The target was UPF0102 protein CFF8240_0294 from Campylobacter fetus subsp. fetus: MGLKEYLFGFKGENMAAKYLVSQGFEILEKNFHSKFGEIDIIAKKDDVLHFVEVKSTSKDYETIYRVTQNKIYKIIKTINFYMLKYDFDLNYQIDIICIEQNKVKFIQNVSF

The starting binder was an antibody Fv: VH: QITLKESGPTLVKPTQTLTLTCTVSGFDLSRRFIHWIRQPPGKALEWLGVIGALGLAAYNAAFMSRLTITKDNSKNQVVLTMNNMDPVDTATYYCARRESTIPALVYWGQGTLVTVSS VL: DIQMTQSPSSLSASVGDRVTITCKASQDISNRLAWYQQKPGKAPKLLIYDASTLHTGVPDRFSGSGYGTDFTFTISSLQPEDIATYFCQQYYRNHRTFGQGTKLEIK

Modelled complex:
Amino acid sequence: MGLKEYLFGFKGENMAAKYLVSQGFEILEKNFHSKFGEIDIIAKKDDVLHFVEVKSTSKDYETIYRVTQNKIYKIIKTINFYMLKYDFDLNYQIDIICIEQNKVKFIQNVSF
Amino acid sequence: QITLKESGPTLVKPTQTLTLTCTVSGFDLSRRFIHWIRQPPGKALEWLGVIGALGLAAYNAAFMSRLTITKDNSKNQVVLTMNNMDPVDTATYYCARRESTIPALVYWGQGTLVTVSS
Amino acid sequence: DIQMTQSPSSLSASVGDRVTITCKASQDISNRLAWYQQKPGKAPKLLIYDASTLHTGVPDRFSGSGYGTDFTFTISSLQPEDIATYFCQQYYRNHRTFGQGTKLEIK
Repeated sequence: MGLKEYLFGFKGENMAAKYLVSQGFEILEKNFHSKFGEIDIIAKKDDVLHFVEVKSTSKDYETIYRVTQNKIYKIIKTINFYMLKYDFDLNYQIDIICIEQNKVKFIQNVSF
Repeated sequence: QITLKESGPTLVKPTQTLTLTCTVSGFDLSRRFIHWIRQPPGKALEWLGVIGALGLAAYNAAFMSRLTITKDNSKNQVVLTMNNMDPVDTATYYCARRESTIPALVYWGQGTLVTVSS
Repeated sequence: DIQMTQSPSSLSASVGDRVTITCKASQDISNRLAWYQQKPGKAPKLLIYDASTLHTGVPDRFSGSGYGTDFTFTISSLQPEDIATYFCQQYYRNHRTFGQGTKLEIK
């Protein structure tokens, strides 16, 4: 990972976290890592867990997830691991935050 | 109406494998955790493990070498498998779940007696 | 694992008596403690959660208190139907552990 990509990821994650807080979310984790995979942001609102992926573009995110079944499997295993680890027997959803030219697009409850 | 019911009662011989099925209704099994607990006669309850909404399980370390918990959401079933049974494993076995806002175990099955003897 | 030490192991009391049962945790569990009633041949029934909150439908003669490591369960005026074994249970983590139980009998 180059320095520019690293600095963009840091800014994008911070922007996404600030946006979520402004929308009434509690941030639980940033950059959660497990032996199964990783989640960019984990947040909670109204007793619903939100597992959020942060992207630099909104185009074709559904094709990316649908094409890579192994990546979807890793995300699901990481979610399950997190929820078991902290006894979060709550409703959950997977969201995407796209950041394009400092604009935020929040895509909630994506399906696989 | 939320219900949980364990299969059985069951008699097993030492060294055999126990299989118990918890059949649930009144809620979406794919979105809830199910716990297994046992109680030897006259003794304290022992937490065995939990299967998460998405199918990954966590186990009490004392049992994890011989315990497997799985589920089939389409059948509303959670299955406990325990290898190498011993007479000390004689107990009433329960499946249970919490409520979303109450972290204690609120809904319990009626329990099933498992007897391990030769 | 977090050990729960419950006392007494058994007790006998008369109808109308105040009954007190204690649980001690081997480490700080905040208020993450429940009390259950279990009658012979039945599954446990939740009475109190988060140390002091009465579960819906539970009579107000039952109460709980405590925080950290030391917890108390009280029946203010014992009734005949309260014959049972009572358990505490911690849920500070997903590894749940139970007290040994207190068998309560009516004189």

The site comprised a helical stretch of the target from Tyr73 to Lys85, the loop from Asp87 to Asn91, the strand residue Tyr92, and Phe36 and Asp47 in other loops. Antibody residues are marked HC (heavy chain) or LC (light chain) and numbered sequentially along each chain; unmarked residues are the target's. All structures and changes in binding came from a computational model, and none was measured. The starting design, which could not be placed reliably on the target, was the first running best.

## Mutant 1: HC 56 and LC 93

HC leucine 56 to glutamine, with LC arginine 93 to tryptophan, left predicted affinity about the same. Neither design had a dependable pose from which to read contacts, and both mutations were dropped.

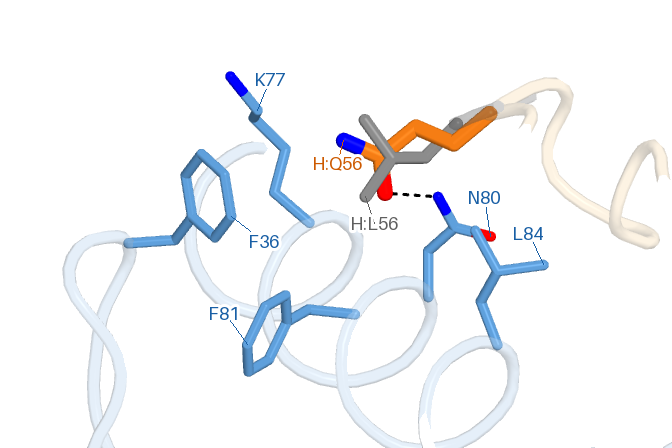
HC leucine 56 to glutamine, with the old side chain gray, the new one orange, and target Phe36, Lys77, Asn80, Phe81 and Leu84 blue. Only one of the repeated predictions is pictured each time, with dashes for its possible hydrogen bonds; the description keeps to bonds found in a majority of the models.

## Mutant 2: HC 33

HC phenylalanine 33 to isoleucine was predicted to weaken binding and was discarded. It replaced an aromatic ring in CDR-H1 with a smaller, branched side chain, but the pose remained too uncertain to explain the loss.

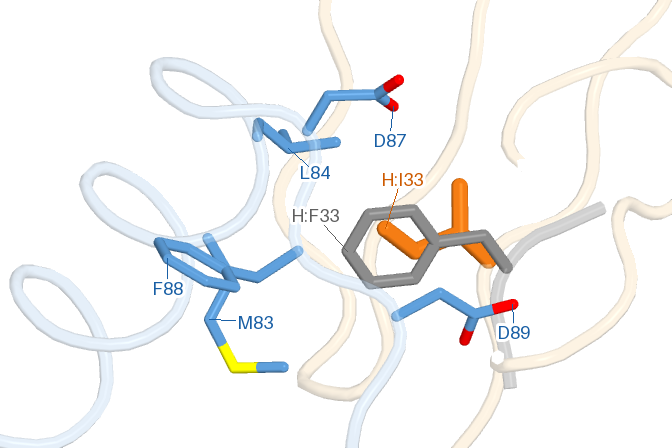
HC phenylalanine 33 to isoleucine, near target Met83, Leu84 and Phe88.

## Mutant 3: HC 31 and HC 100

With HC arginine 31 to tryptophan and HC serine 100 to asparagine, predicted affinity fell. There were still no trustworthy contacts, and neither mutation could be blamed individually. The starting design remained the running best.

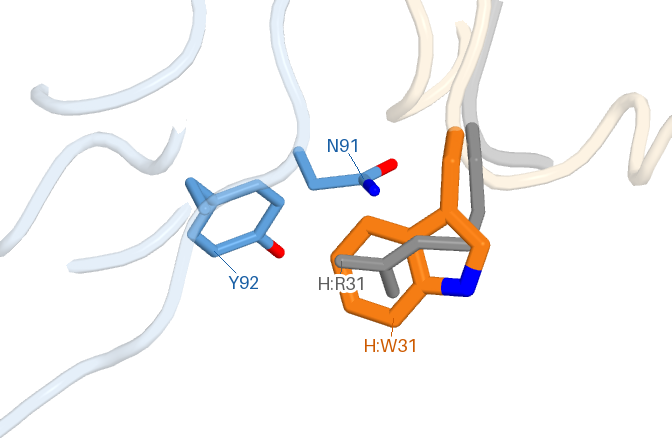
HC arginine 31 to tryptophan, beside target Asn91 and Tyr92.

## Mutant 4: HC 54

HC leucine 54 to methionine made little difference to predicted binding. Exchanging one hydrophobic side chain for another in CDR-H2 left the antibody's placement unresolved, and the mutation was not kept.

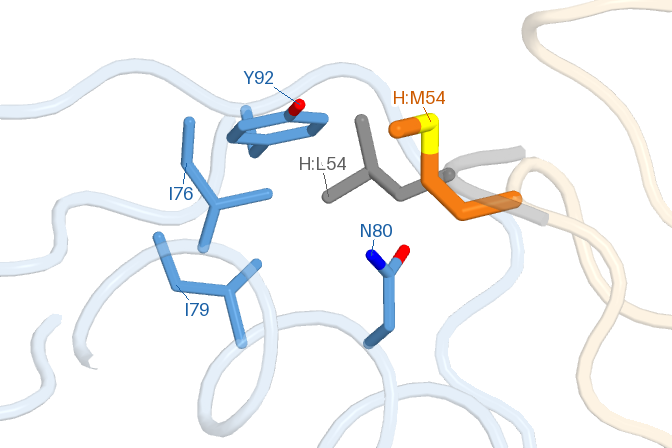
HC leucine 54 to methionine, with target Ile76, Ile79, Asn80 and Tyr92.

## Mutant 5: LC 94

LC asparagine 94 to arginine was predicted to strengthen binding greatly. A credible pose emerged, in which this CDR-L3 arginine hydrogen-bonded to the backbone of Leu84 and rested against Asp87. A long, positive hydrogen-bond donor plausibly suited this spot, where the end of the helix met an acidic loop. This mutant became the running best.

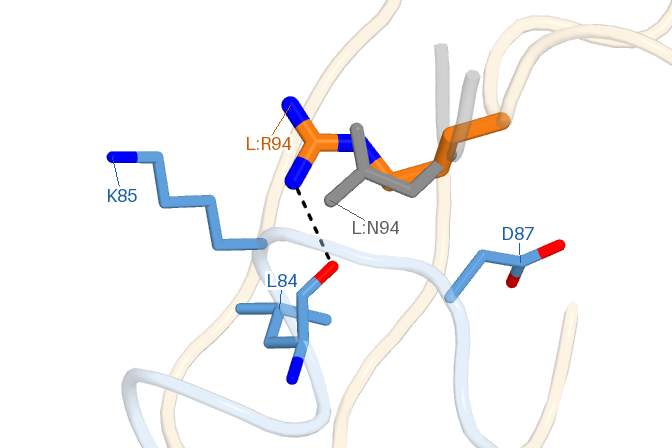
LC asparagine 94 to arginine, with target Leu84, Lys85 and Asp87.

## Mutant 6: HC 33

Predicted affinity fell steeply with HC phenylalanine 33 to glutamine. The ring had lain against Met83, Leu84, Asp87, Phe88 and Asp89, whereas glutamine retained only the packing and backbone hydrogen bond with Asp89.

Elsewhere, HC Arg98 gained a hydrogen bond to the Asp87 backbone, but HC Arg32 lost its salt bridge with Asp89, HC Ala58 left Leu84, and LC Arg94 left Asp87. Lost hydrophobic cover and loosened neighbours probably both contributed. The mutant was set aside.

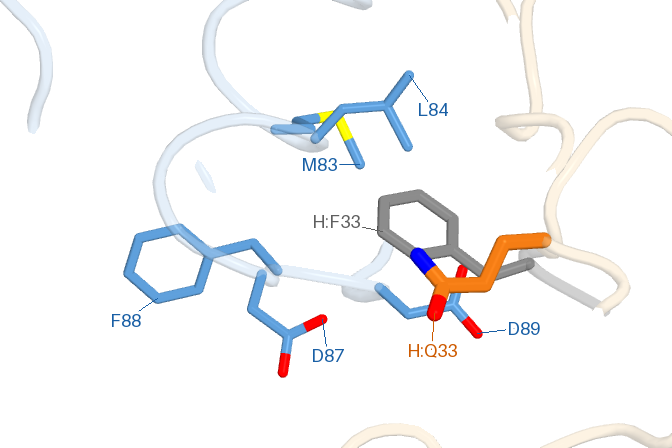
HC phenylalanine 33 to glutamine, with target Met83, Leu84, Asp87, Phe88 and Asp89.

## Mutant 7: HC 57

The mutant carrying HC alanine 57 to glycine was predicted to bind worse and was dropped. Both residues only grazed Leu84, so the contacts did not explain the decline.

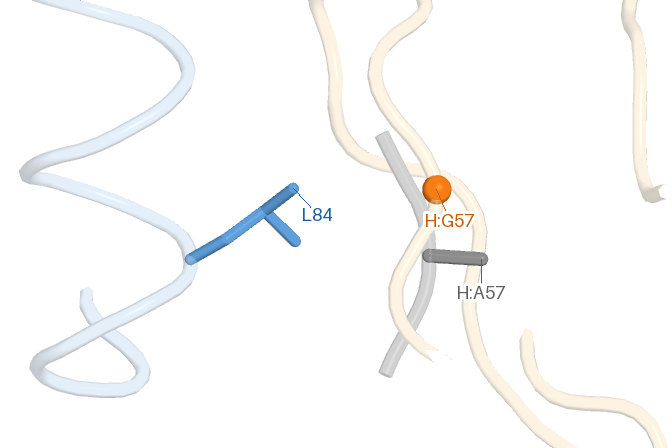
HC alanine 57 to glycine, next to target Leu84.

## Mutant 8: HC 33 and HC 53

When HC phenylalanine 33 to glutamine was combined with HC alanine 53 to glycine, predicted affinity rose. HC Gln33 kept the Asp89 contacts and now hydrogen-bonded to the Phe88 backbone. HC Gly53 bonded through its own backbone to Asn80, which alanine had scarcely reached. HC Leu54 traded its Asn80 contacts for packing against Tyr73 and Lys77, and HC Val50 met Leu84, although HC Arg32 lost its salt bridge with Asp89.

Only the glycine distinguished this mutant from mutant 6, so it accounted for the turnaround, perhaps by letting CDR-H2 settle differently along the helix. Whether glutamine added anything remained unknown, since the glycine was not tested alone. Both mutations entered the running best.

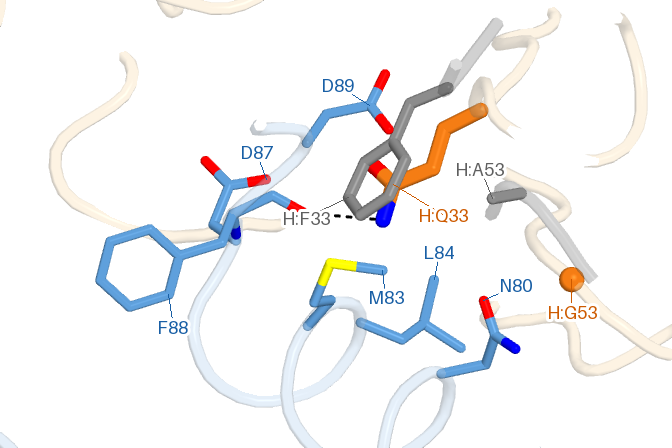
HC phenylalanine 33 to glutamine and HC alanine 53 to glycine, with target Asn80, Leu84, Phe88 and Asp89.

## Mutant 9: HC 100

Predicted affinity held steady with HC serine 100 to threonine. Either residue at this CDR-H3 position merely brushed Asp89 and Leu90, so the added methyl group apparently had little to engage. Serine stayed.

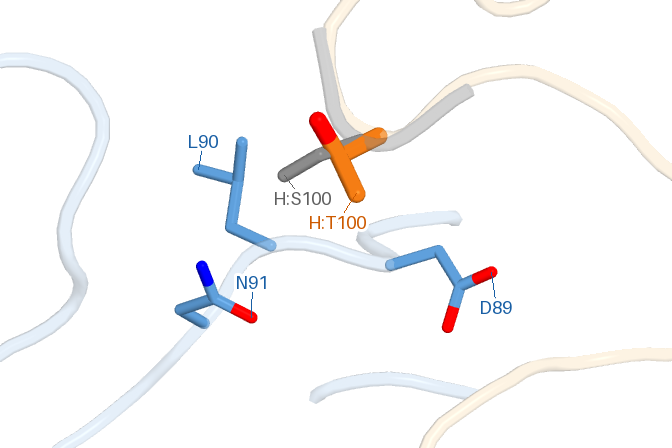
HC serine 100 to threonine, near target Asp89, Leu90 and Asn91.

## Mutant 10: HC 32

HC arginine 32 to asparagine was predicted to weaken binding severely. Arginine had hydrogen-bonded to Asn91 and the Asp89 backbone, and without it the antibody could no longer be positioned reliably. The shorter, neutral asparagine probably could not maintain that hold on the loop. Arginine was retained.

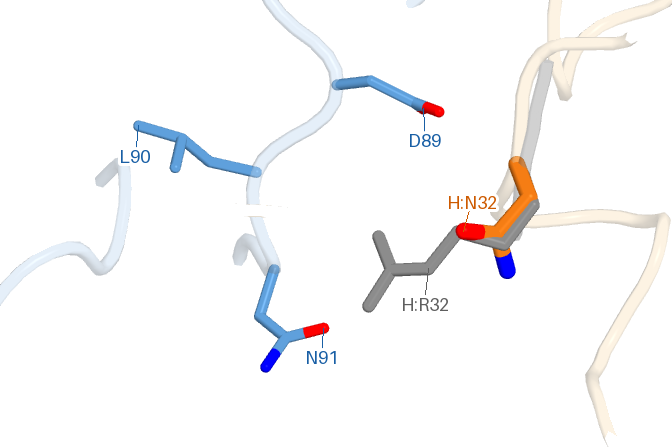
HC arginine 32 to asparagine, laid onto the earlier design's pose, with target Asp89, Leu90 and Asn91.

## Mutant 11: HC 31 and HC 100

With HC arginine 31 to glycine and HC serine 100 to lysine, the antibody was predicted to bind far worse. HC Arg31 had made only glancing contact with Asp89, as had HC Ser100 with Asp89 and Leu90, yet the pose became uncertain. Such light contacts explained neither the size of the loss nor which mutation caused it. Both were discarded.

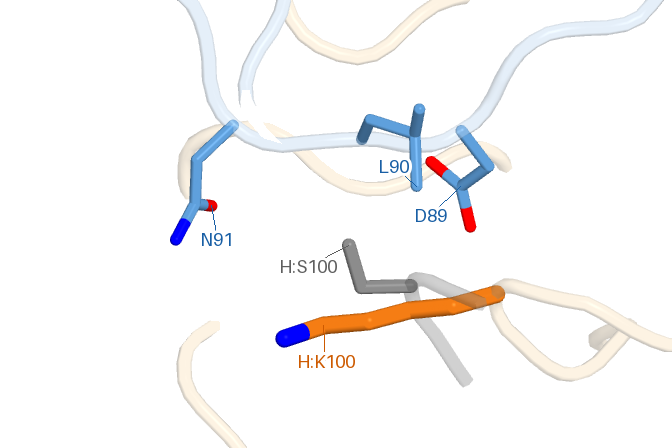
HC serine 100 to lysine, with target Asp89, Leu90 and Asn91.

## Mutant 12: HC 54

HC leucine 54 to methionine was predicted to strengthen binding. Methionine preserved leucine's packing against Tyr73, Ile76 and Lys77 and also reached Asn80, suggesting that its flexible, unbranched side chain followed the helix more closely. The same mutation had been neutral in mutant 4, so its benefit seemed to depend on the pose established since. It joined the running best.

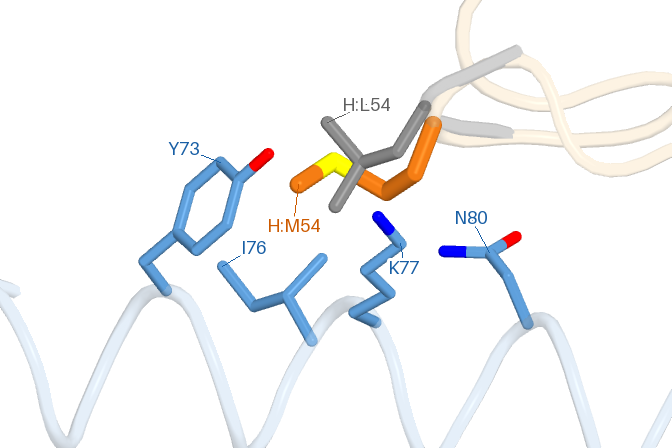
HC leucine 54 to methionine, with target Tyr73, Ile76, Lys77 and Asn80.

## Mutant 13: HC 57 and LC 94

After HC alanine 57 to methionine and LC arginine 94 to asparagine, predicted affinity fell sharply. HC Met57, like alanine, hardly met Leu84. LC Asn94 only skimmed Leu84, Lys85 and Asp87, giving up arginine's hydrogen bond and packing, and a new salt bridge from HC Arg98 to Asp87 did not compensate. Mutant 5 made the missing arginine the likelier cause, though methionine could have contributed. Neither mutation was kept.

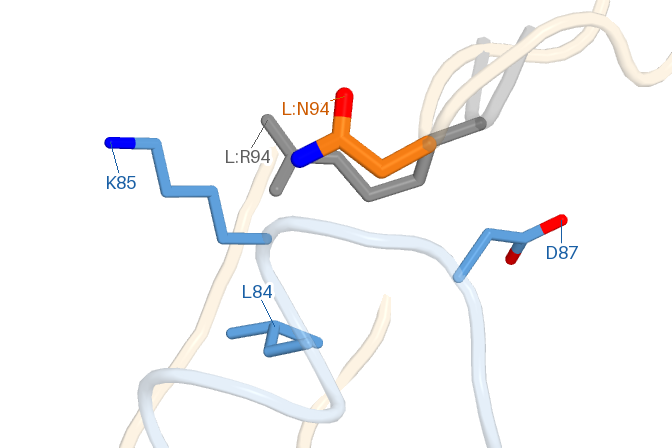
LC arginine 94 to asparagine, beside target Leu84, Lys85 and Asp87.

## Mutant 14: HC 53

HC glycine 53 to proline gave a mutant predicted to bind much worse. The backbone hydrogen bond to Asn80 disappeared, HC Met54 came away from Tyr73 and Lys77, and HC Leu56 left Lys77, although HC Arg98 gained a salt bridge with Asp87. Proline restricts the backbone and lacks an amide hydrogen, so it probably prevented the close fit that glycine allowed. Glycine remained.

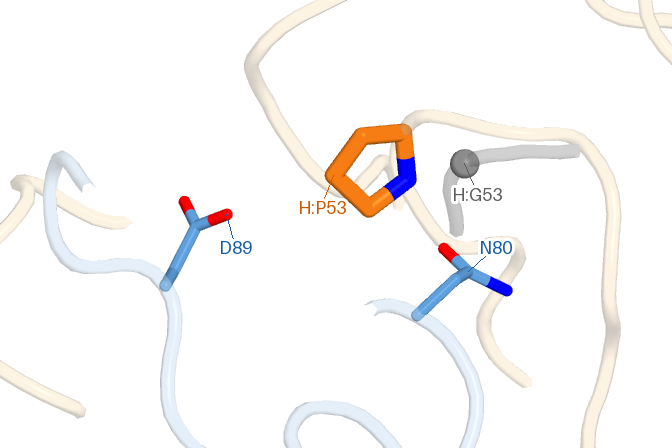
HC glycine 53 to proline, with target Asn80 and Asp89.

## Mutant 15: HC 57

HC alanine 57 to glycine left predicted binding essentially unchanged and was not adopted. Contact with Leu84 stayed marginal, while HC Met54 lost its packing against Asn80 and HC Ala58 against Leu84. Those contacts thus appeared dispensable here, a caution against crediting methionine's gain to Asn80 alone. Why the same mutation had hurt in mutant 7 was unclear.

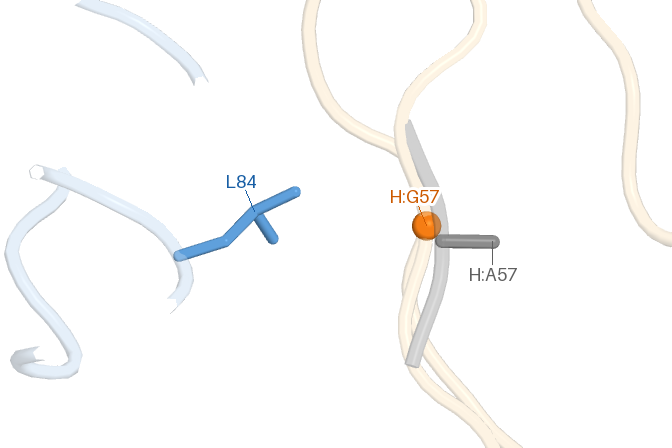
HC alanine 57 to glycine, near target Leu84.

## What the predictions favored

The overall best was mutant 12, carrying LC asparagine 94 to arginine, HC phenylalanine 33 to glutamine, HC alanine 53 to glycine and HC leucine 54 to methionine. It was predicted to bind far better than the start, with moderate confidence in the modelled interface.

Its sequence was: VH: QITLKESGPTLVKPTQTLTLTCTVSGFDLSRRQIHWIRQPPGKALEWLGVIGGMGLAAYNAAFMSRLTITKDNSKNQVVLTMNNMDPVDTATYYCARRESTIPALVYWGQGTLVTVSS VL: DIQMTQSPSSLSASVGDRVTITCKASQDISNRLAWYQQKPGKAPKLLIYDASTLHTGVPDRFSGSGYGTDFTFTISSLQPEDIATYFCQQYYRRHRTFGQGTKLEIK

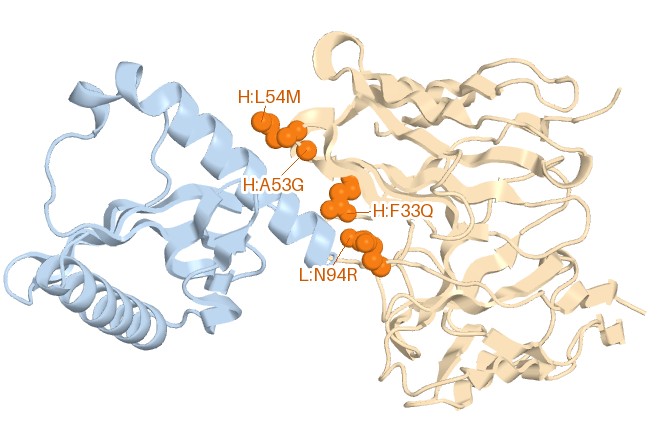
The final complex, with the target pale blue, the antibody pale orange, and side chains that differ from the start as orange spheres.

Around the target's acidic loop, the predictions favored long, positive hydrogen-bond donors. LC Arg94 held the Leu84 backbone beside Asp87, and HC Arg32 engaged Asn91 and Asp89, with its salt bridge present again in the final model. LC Arg96 and HC Arg98 also met Asp87, while HC Arg31 bonded to the Tyr92 backbone.

Along the helix, they favored glycine at HC 53, next to Asn80, and a flexible hydrophobic side chain at HC 54. HC Leu56 covered Phe36, Lys77, Asn80 and Phe81, and HC Val50 and HC Ala58 covered Leu84. Nothing tried at the peripheral HC 57 or HC 100 helped.

The predictions argued against asparagine at HC 32 or LC 94, proline at HC 53, and removing the ring at HC 33 while HC 53 was still alanine. Glutamine at HC 33, bonded to the Phe88 backbone, fared well only alongside HC Gly53.